# Fitting an antibody to the helices of a HicA toxin

The surface this antibody covers is largely helical, with nonpolar and aromatic side chains lying among charged ones. It belongs to the type II toxin-antitoxin system HicA family toxin of Helicobacter winghamensis.

Target sequence: MQRVSKKAIRNLCESLKLDFIENKAFLKRGGQFIVYKEPQGRMPQYKDALFLSNSLKSIFYFLEAKLKEKLRKETQKEADLYVKQYLQKRAEAKERQKAFKQSKNYQPSFIF

Starting antibody Fv: VH: EVQLVESGGGLIQPGGSLRLSCAASGLTLSDKLMHWVRQAPGKGLEWVSVLYTAGLEYYADSVKGRFTISRNNSKNTLYLQMNSLRAEDTAIYYCARFKRPPKSSWGQGTLVTVSS VL: DIQMTQSPSSVSASVGDRVTITCRASQGIGYNRAWYQQKPGKAPQLLIYAALVLGSGVPPRFSGSGSGTDFTLTITSLQPEDFASYYCQQFDLTLPWTFGGGTKVEIK

Folding the sequences together gives this model.
């Protein structure tokens, strides 16, 4: 992903449930471009920013890093959960087999 | 059932271009991470590229600047545009999705041969 | 990022043999590793997910184990259909994916 654009930034924000705002009035404060948490139905204020910069490239790299971290955490969490469930099923199967073997020491009488 | 079917491989001279396609059925590509992986004759598996759901594209250093990954959501098809092909790009190219069983899928592959 | 070192590169074995293939990651990756089986002319197939979990339809003679950076694939009684190439993979800590160099299991 080498071409930085406002469209690419909006796509990243959508995936992360963030909002992206451009306000030239904040240029002197280093914040012409501003990223906020999910909108609350009102105009966000400067103090509510997660990240701000005069550079679209800087905004893009911040969002890219956020997406990569989110995906890495989700992948790790899924694998950990799947292993936990797998080990639990194996443990339950071992307990059922142990109980079955104990029940095999009981021999029912045959009636003819 | 998920199926991935690659196409567009063939014989081409160095410096040429090819576009590989991966048609998907049984899953929707637009909400998945999709990969290209290649395998040179007699060699191991080499990751080539990934397309994220947000449209981010990442490439192995060996193909960066020459290959472009993309998709068409309405056709449910993943693409790999390969430009400035080199002999070392000769390989079977697979499209793939990794997920916990049974959701992981690999296509059958399409052969690209780059030779004078 | 993460290098996957797989050994041996090949194994010559007979039906009924126990085969062990190892893979070392350059750093700890938890359960974010997999094993694939590939037969000649075919796509790789997922054999073991998350280091331990058998894929769908995979016979119980296959098992995965390991901790930290080292993990293994074991075939406890080799069958004729098991003569194939095997690859380890990491899938969590980095993009791109990384694969081991492969192990070819051949008939003795």
């Amino acid at each position: 992903m080498q071409r930085v654009s406002k469209k690419a930034i909006r796509n990243l924000c959508e995936s992360l449930k963030l909002d992206f705002i451009e306000n030239k009035a904040f240029l002197k404060r280093g914040g012409q471009f501003i990223v906020y948490k999910e909108p609350q139905g009102r105009m966000p204020q400067y103090k509510d920013a997660l990240f701000l910069s005069n550079s679209l490239k800087s905004i893009f790299y911040f969002l890219e890093a956020k997406l990569k971290e989110k995906l890495r955490k989700e992948t790790q969490k899924e694998a950990d959960l799947y292993v936990k469930q797998y080990l639990q099923k194996r443990a339950e199967a071992k307990e059922r087999q142990k109980a079955f073997k104990q029940s095999k020491n009981y021999q029912p009488s045959f009636i003819f | 059932e998920v199926q991935l079917v690659e196409s567009g491989g063939g014989l081409i001279q160095p410096g040429g271009s090819l576009r590989l396609s991966c048609a998907a059925s049984g899953l929707t590509l637009s909400d998945k991470l999709m990969h290209w992986v290649r395998q040179a004759p007699g060699k191991g598996l080499e990751w080539v590229s990934v397309l994220y759901t947000a449209g981010l594209e990442y490439y192995a250093d060996s193909v960066k600047g020459r290959f472009t990954i993309s998709r068409n959501n309405s056709k449910n098809t993943l693409y790999l545009q390969m430009n400035s092909l080199r002999a070392e790009d000769t390989a079977i190219y697979y499209c793939a999705r990794f997920k916990r069983p049974p959701k992981s899928s690999w296509g059958q592959g399409t052969l690209v041969t780059v030779s004078s | 990022d993460i290098q996957m070192t797989q050994s041996p590169s090949s194994v010559s074995a007979s039906v009924g043999d126990r085969v062990t293939i190892t893979c070392r990651a350059s750093q700890g990756i938890g359960y974010n590793r997999a094993w694939y089986q590939q037969k000649p002319g075919k796509a790789p197939q997922l054999l073991i997910y998350a280091a331990l979990v058998l894929g769908s339809g995979v016979p119980p003679r296959f098992s995965g184990s390991g901790s930290g950076t080292d993990f293994t694939l074991t075939i406890t009684s080799l069958q004729p259909e098991d003569f194939a190439s095997y690859y380890c993979q990491q899938f969590d800590l980095t993009l791109p994916w990384t694969f081991g160099g492969g192990t070819k299991v051949e008939i003795k």

Residues are numbered sequentially along each chain, without an antibody numbering scheme. Each step makes swaps in the running best, initially the starting Fv, and is compared with it. All structures and effects here are computed predictions, untested by experiment.

## The CDR3 loops

Step 1. What happens with heavy-chain P101L and P102E plus light-chain D92E?

Prediction: The swaps greatly destabilize the modelled complex and are dropped. Heavy-chain P101 originally rests against target Y82. The variant cannot be placed reliably, so its contacts are unknown.

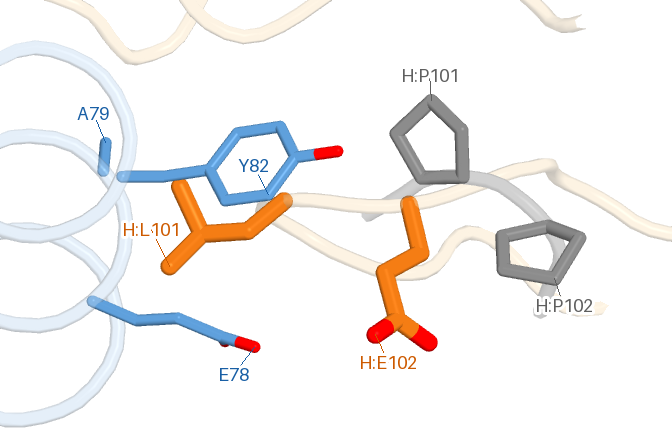
Heavy-chain P101L and P102E are overlaid on the earlier pose near target E78, A79 and Y82, with old side chains gray, new ones orange and target residues blue. These views use one predicted model apiece and draw its polar contacts as dashes; only those that persist from model to model count as bonds in the text.

Step 2. What about just heavy-chain P102E and light-chain D92E?

Prediction: This pair is expected to stabilize the complex and enters the running best. Heavy-chain E102 hydrogen-bonds to target Y82, where proline made no lasting contact. Light-chain E92 forms a salt bridge with target R72, which the shorter aspartate only grazed. Either swap may be responsible. The comparison also isolates heavy-chain P101L as the problem in step 1, perhaps because proline holds CDR-H3 in shape.

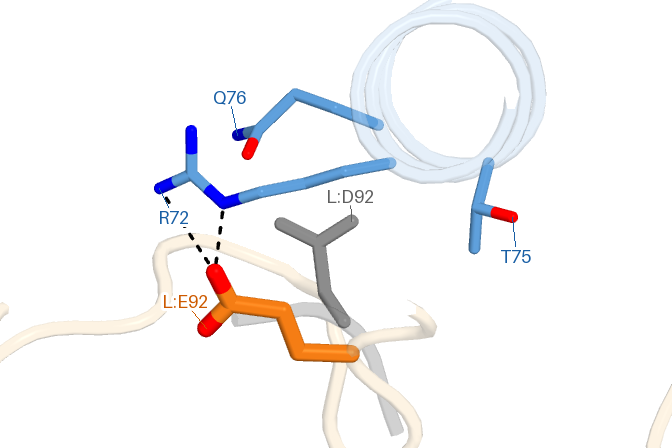
Light-chain D92E is shown with target R72, T75 and Q76.

## The CDR2 patches and their neighbours

Step 3. How do heavy-chain L56R and light-chain Y49I and L93M fare?

Prediction: They are computed to destabilize the complex severely, leaving no trustworthy pose. Heavy-chain L56 had touched target Q2, L12, F60 and L67, a mostly nonpolar patch that probably suits arginine poorly. Light-chain Y49 had covered target A79 and Y82, and light-chain L93 target L71 and R72, so the cause may be shared.

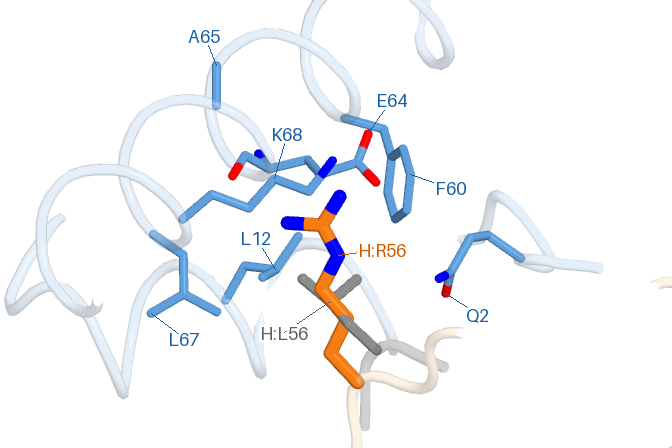
Heavy-chain L56R is overlaid on the earlier pose near target Q2, L12, F60 and L67.

Step 4. What follows from light-chain L52E and V53I?

Prediction: Strong destabilization is expected. Light-chain I53 keeps valine's partners, but light-chain E52 gives up leucine's packing against target V83, Y86 and L87, plausibly because a carboxylate fits poorly on that greasy surface. The salt bridge to target R72 also disappears.

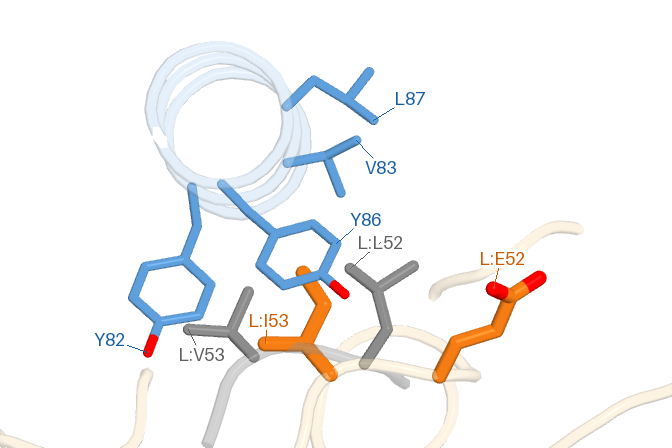
Light-chain V53I and L52E appear beside target Y82, V83, Y86 and L87.

Step 5. What do heavy-chain Y58M and light-chain T94Y do?

Prediction: They destabilize the modelled complex. Methionine lies against target L67 and K68 but cannot replace the tyrosine hydroxyl's hydrogen bond to target E64. The new light-chain tyrosine reaches target L71 and T75, while the bridge to target R72 is lost. The added packing apparently fails to repay the polar losses.

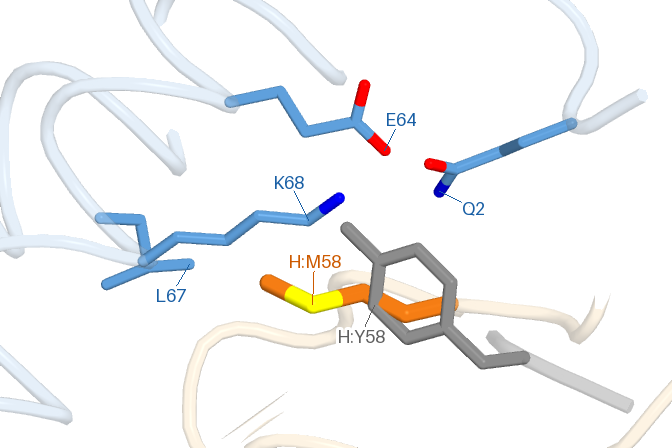
Heavy-chain Y58M is shown with target E64, L67 and K68.

Step 6. How does the complex respond to heavy-chain Y52I and light-chain Y31F?

Prediction: The pair is computed to destabilize it. Isoleucine only brushes target L71, where the larger ring had packed, and nearby heavy-chain L56 loses target F60 and L67. Light-chain F31 still meets target V83, so the visible losses lie in CDR-H2.

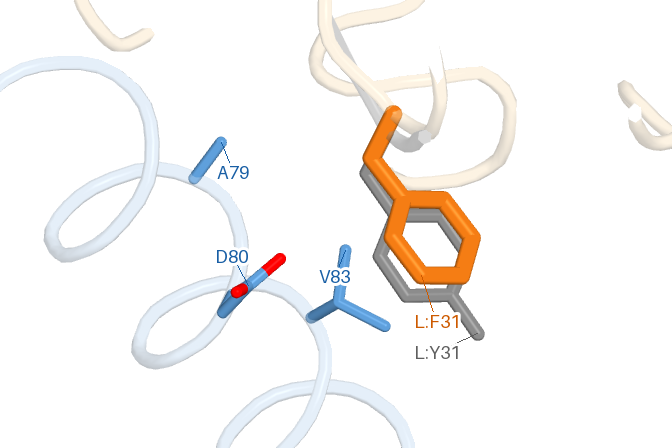
Light-chain Y31F appears near target A79, D80 and V83.

Step 7. What is the effect of heavy-chain L56Q and E102L?

Prediction: These swaps are expected to destabilize the complex greatly, and no dependable pose emerges. Glutamine offers a polar amide to the patch around target L12 and F60, while leucine cannot keep glutamate's hydrogen bond to target Y82. Both could contribute.

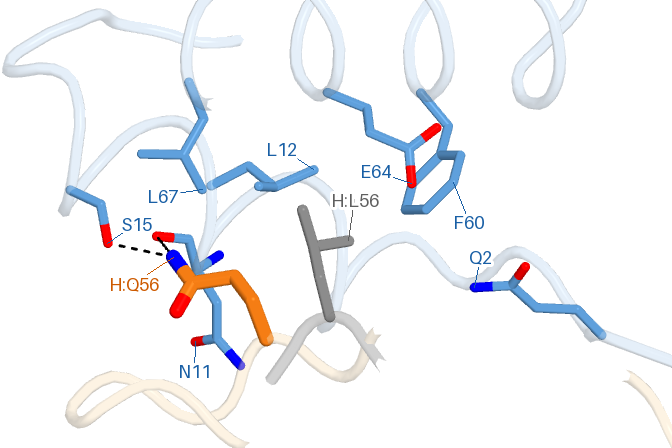
Heavy-chain L56Q is shown with target Q2, L12, F60 and L67.

Step 8. What comes of light-chain Y31N, A50F and L54H?

Prediction: The modelled complex is destabilized. Phenylalanine covers target Q76, A79 and V83 more fully than alanine did, but asparagine loses tyrosine's contact with target V83, and light-chain F91 leaves target T75. Histidine, like the leucine before it, merely skims target Y86.

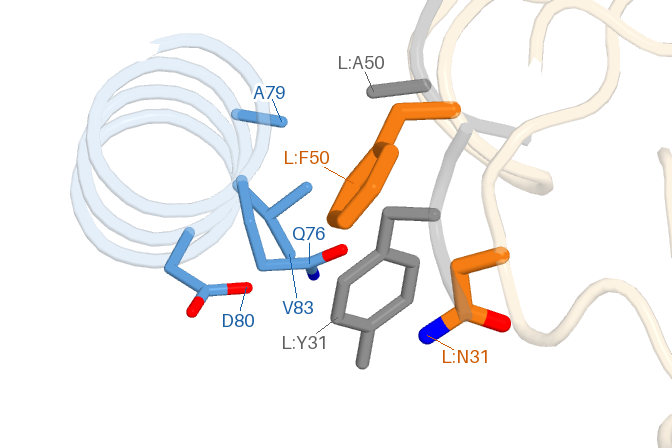
Light-chain A50F and Y31N appear with target Q76, A79, D80 and V83.

## The light-chain loops and the CDR-H2 edge

Step 9. What if heavy-chain E57S accompanies light-chain E92L?

Prediction: Together they are expected to destabilize the complex. Serine preserves the hydrogen bond to target Q2, which uses the binder's backbone. Leucine still touches target R72 but cannot pair with its charge, and heavy-chain L56 slips off target L67.

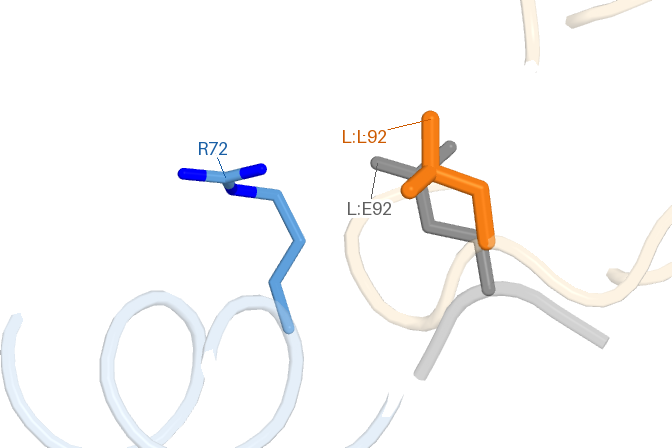
Light-chain E92L is shown beside target R72.

Step 10. How do heavy-chain L56T and light-chain G30S and Y31H fare?

Prediction: They sharply destabilize the computed complex, leaving its arrangement uncertain. Threonine is shorter and more polar than the leucine that faced target L12 and F60. Arginine, glutamine and threonine at this position all accompany large losses, suggesting a need for nonpolar bulk, although none is tried alone.

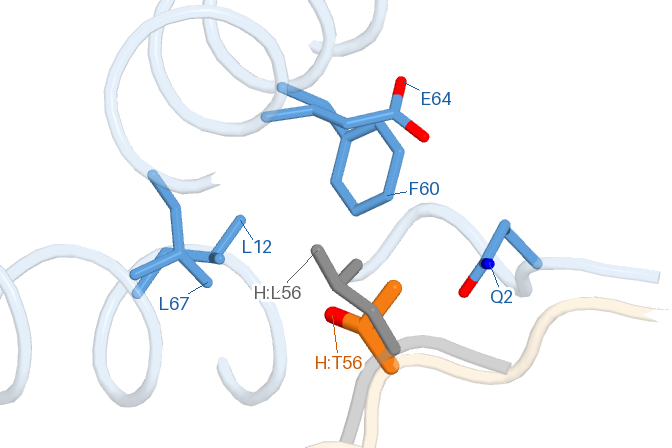
Heavy-chain L56T is overlaid on the earlier pose near target Q2, L12, F60 and L67.

Step 11. What happens with light-chain N32L, L52I and L93H?

Prediction: The trio is expected to stabilize the complex and joins the step 2 swaps in the running best. Light-chain L32 settles against target Q76, which asparagine only grazed. Light-chain I52 keeps target V83 and L87 but releases Y86, and light-chain H93 gives up target L71 and R72.

Elsewhere, light-chain Y31 gains a hydrogen bond to the backbone of target D80, and heavy-chain Y52 and E102 add packing against target L67 and Y82, respectively. The bridge to target R72 disappears, so it seems dispensable here. No single swap can take the credit.

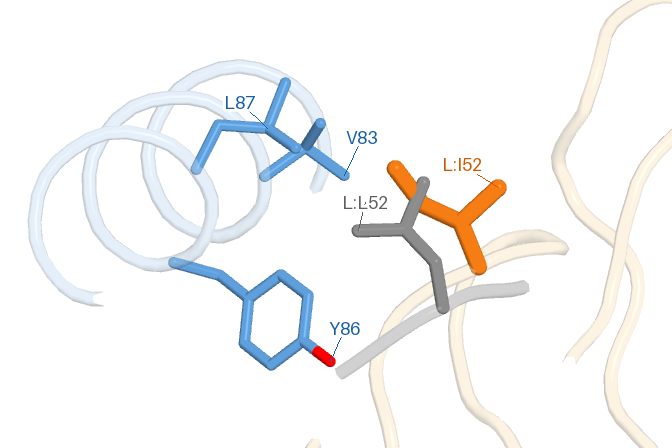
Light-chain L52I appears with target V83, Y86 and L87.

## Along the target helix from E64 to L87

Step 12. What do heavy-chain E102L and light-chain Y49L and A50W do?

Prediction: They strongly destabilize the modelled complex. Tryptophan spreads over target E78, A79, Y82 and V83, but light-chain L49 loses the old ring's hold on target A79 and Y82. Heavy-chain L102 touches target Y82 without the hydrogen bond. CDR-H2 also sheds contacts, perhaps because the bulky indole shifts the Fv.

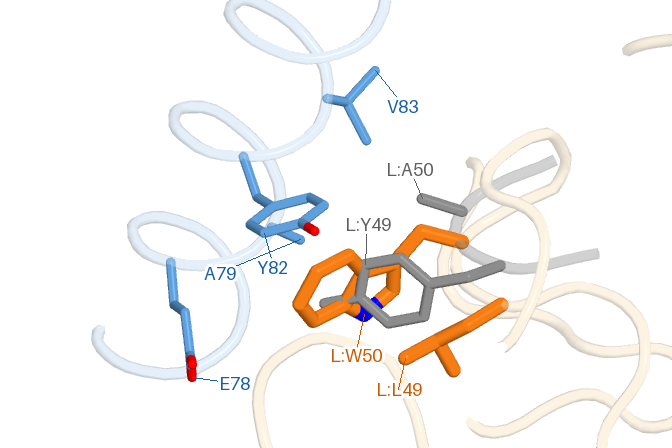
Light-chain A50W and Y49L are shown with target E78, A79, Y82 and V83.

Step 13. What follows from heavy-chain Y58D with light-chain A50V and F91Y?

Prediction: The combination is computed to destabilize the complex. Aspartate gains a salt bridge with target K68 but forfeits tyrosine's packing and its hydrogen bond to target E64. Heavy-chain L56 moves from target Q2 and L12 toward E64, L67 and K68. On the light chain, valine adds contact with target A79 and V83, and Y91 stays against target T75.

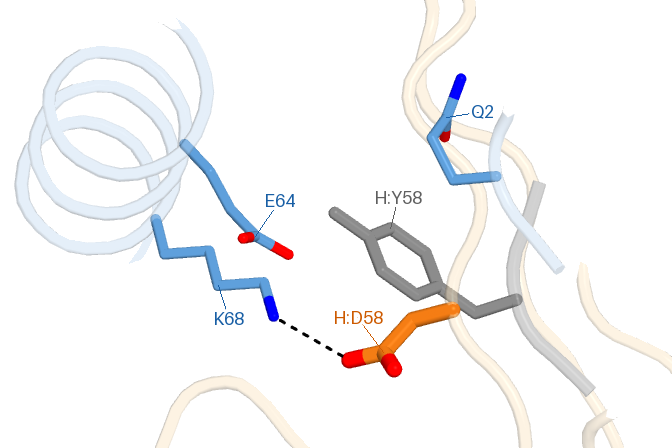
Heavy-chain Y58D appears near target Q2, E64 and K68.

Step 14. How does the complex respond to heavy-chain P101L and light-chain L95F?

Prediction: Destabilization is expected. Neither new side chain holds a lasting contact, whereas proline had rested on target Y82. Heavy-chain K99 also loses its salt bridge with target E78, consistent with a change in CDR-H3 shape.

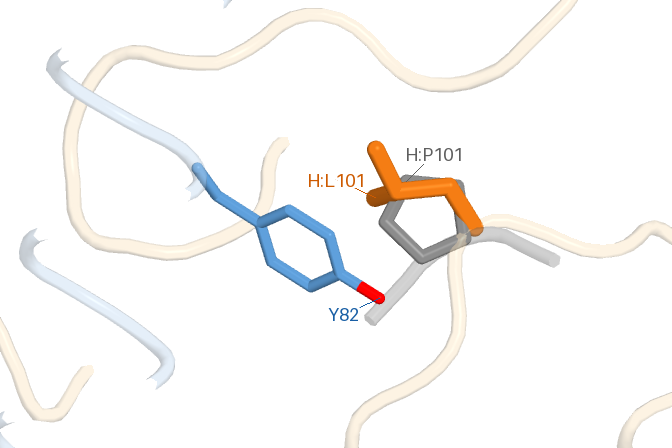
Heavy-chain P101L is shown with target Y82.

Step 15. What if heavy-chain P101L is paired with light-chain T94P?

Prediction: This pairing greatly destabilizes the modelled complex. Leucine again misses target Y82. The light-chain proline meets target K68 and L71, but heavy-chain Y52 loses those same partners. The bridge to target R72 returns without rescuing the design.

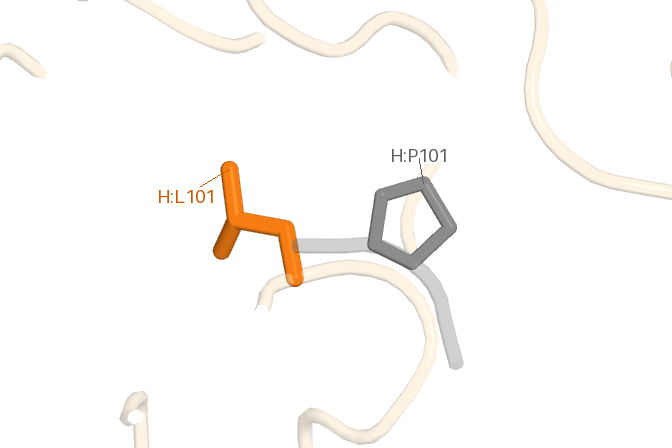
Heavy-chain P101L is shown with the old binder overlaid on the new pose and no target residue near enough to draw.

Step 16. What comes of heavy-chain Y52S and R100L plus light-chain V53Y?

Prediction: They are expected to destabilize the complex severely, with no reliable placement. Serine removes a ring that lay on target L67, K68 and L71, and leucine removes a charge paired with target E78. Tyrosine may crowd valine's site by target Y82, V83 and Y86. These effects cannot be separated.

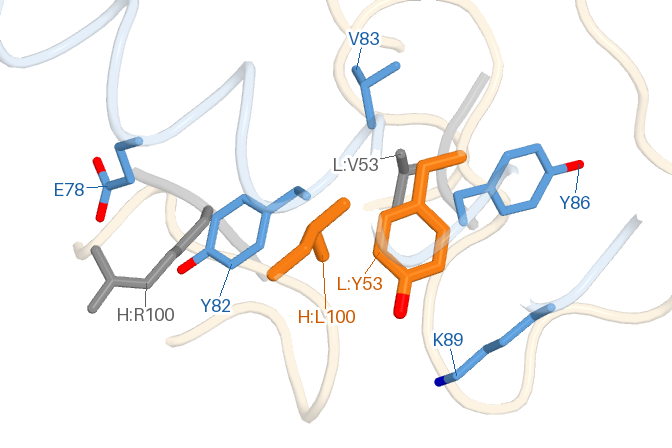
Light-chain V53Y and heavy-chain R100L appear with target E78, Y82, V83 and Y86.

Step 17. What is the effect of heavy-chain R100M and E102L with light-chain I52F?

Prediction: The computed complex is destabilized. Methionine still touches target E78, but the salt bridges from heavy-chain R100 and K99 are gone, and leucine loses glutamate's hold on target Y82. Phenylalanine trades target L87 for Y86. The polar losses are a plausible cause.

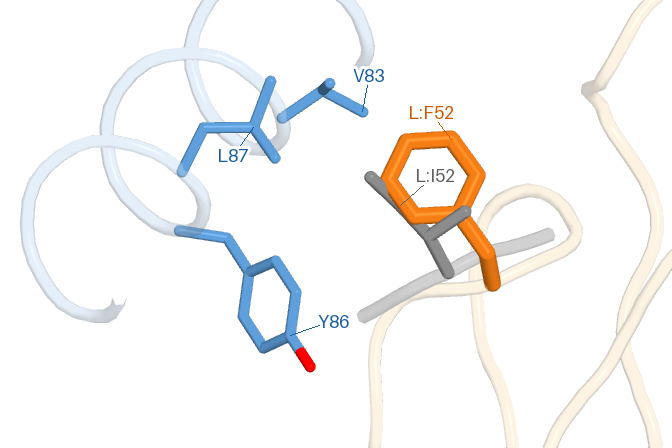
Light-chain I52F is shown beside target V83, Y86 and L87.

Step 18. How do heavy-chain K99T and light-chain A50V and I52V fare?

Prediction: They are expected to destabilize the complex. Threonine loses lysine's salt bridge with target E78, and the shorter light-chain V52 no longer reaches target V83 and L87. New packing by light-chain V50 against target A79 and V83 apparently does not compensate.

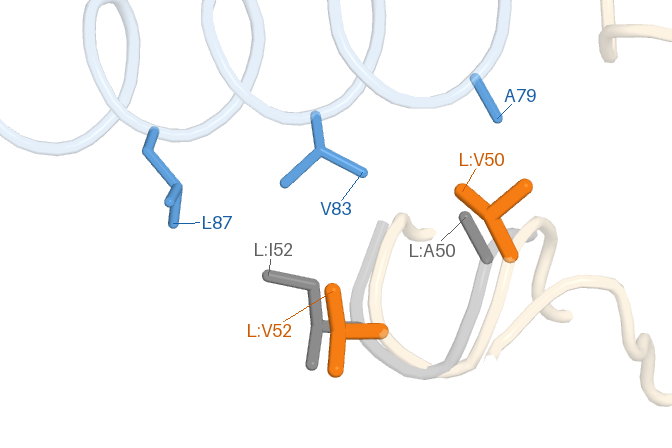
Light-chain I52V and A50V appear with target A79, V83 and L87.

## The whole interface

The overall best is the step 11 design, carrying heavy-chain P102E and light-chain N32L, L52I, D92E and L93H. Together these swaps are predicted to stabilize the complex greatly relative to the start, with moderate confidence in the modelled interface.

Final Fv: VH: EVQLVESGGGLIQPGGSLRLSCAASGLTLSDKLMHWVRQAPGKGLEWVSVLYTAGLEYYADSVKGRFTISRNNSKNTLYLQMNSLRAEDTAIYYCARFKRPEKSSWGQGTLVTVSS VL: DIQMTQSPSSVSASVGDRVTITCRASQGIGYLRAWYQQKPGKAPQLLIYAAIVLGSGVPPRFSGSGSGTDFTLTITSLQPEDFASYYCQQFEHTLPWTFGGGTKVEIK

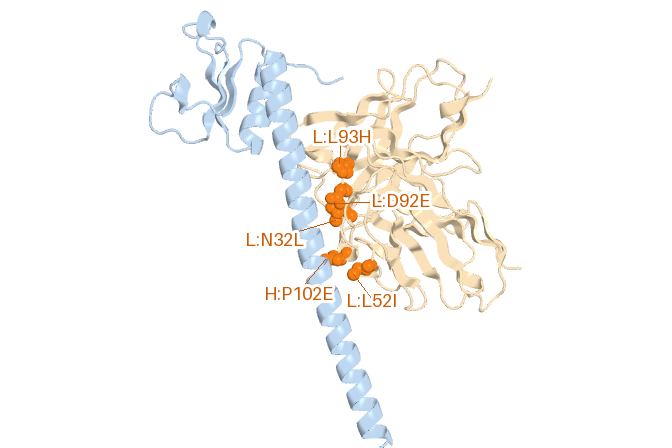
The final complex shows the target in pale blue and the binder in pale orange, with side chains that differ from the start as orange spheres.

The predictions favor nonpolar cover at both ends of the site. At one end, heavy-chain L56 faces target L12 and F60, supported by heavy-chain tyrosines: Y52 against target L67, K68 and L71, and Y58 hydrogen-bonded to target E64. At the other, isoleucine or leucine at light-chain 52 covers target V83 and L87, with light-chain V53 alongside.

Between them, the favored heavy-chain CDR3 offers positive K99 and R100 to target E78, and rigid P101 and hydrogen-bonding E102 to target Y82. Light-chain Y31, L32, Y49 and F91 add aromatic and aliphatic packing along the same helix.

The clearest swap to avoid is heavy-chain P101L. Evidence from combined swaps also argues against polar residues at heavy-chain 56, glutamate at light-chain 52, replacing the contacting tyrosines, removing the charges around target E78, and enlarging light-chain A50, where added contact never comes with a predicted gain in stability.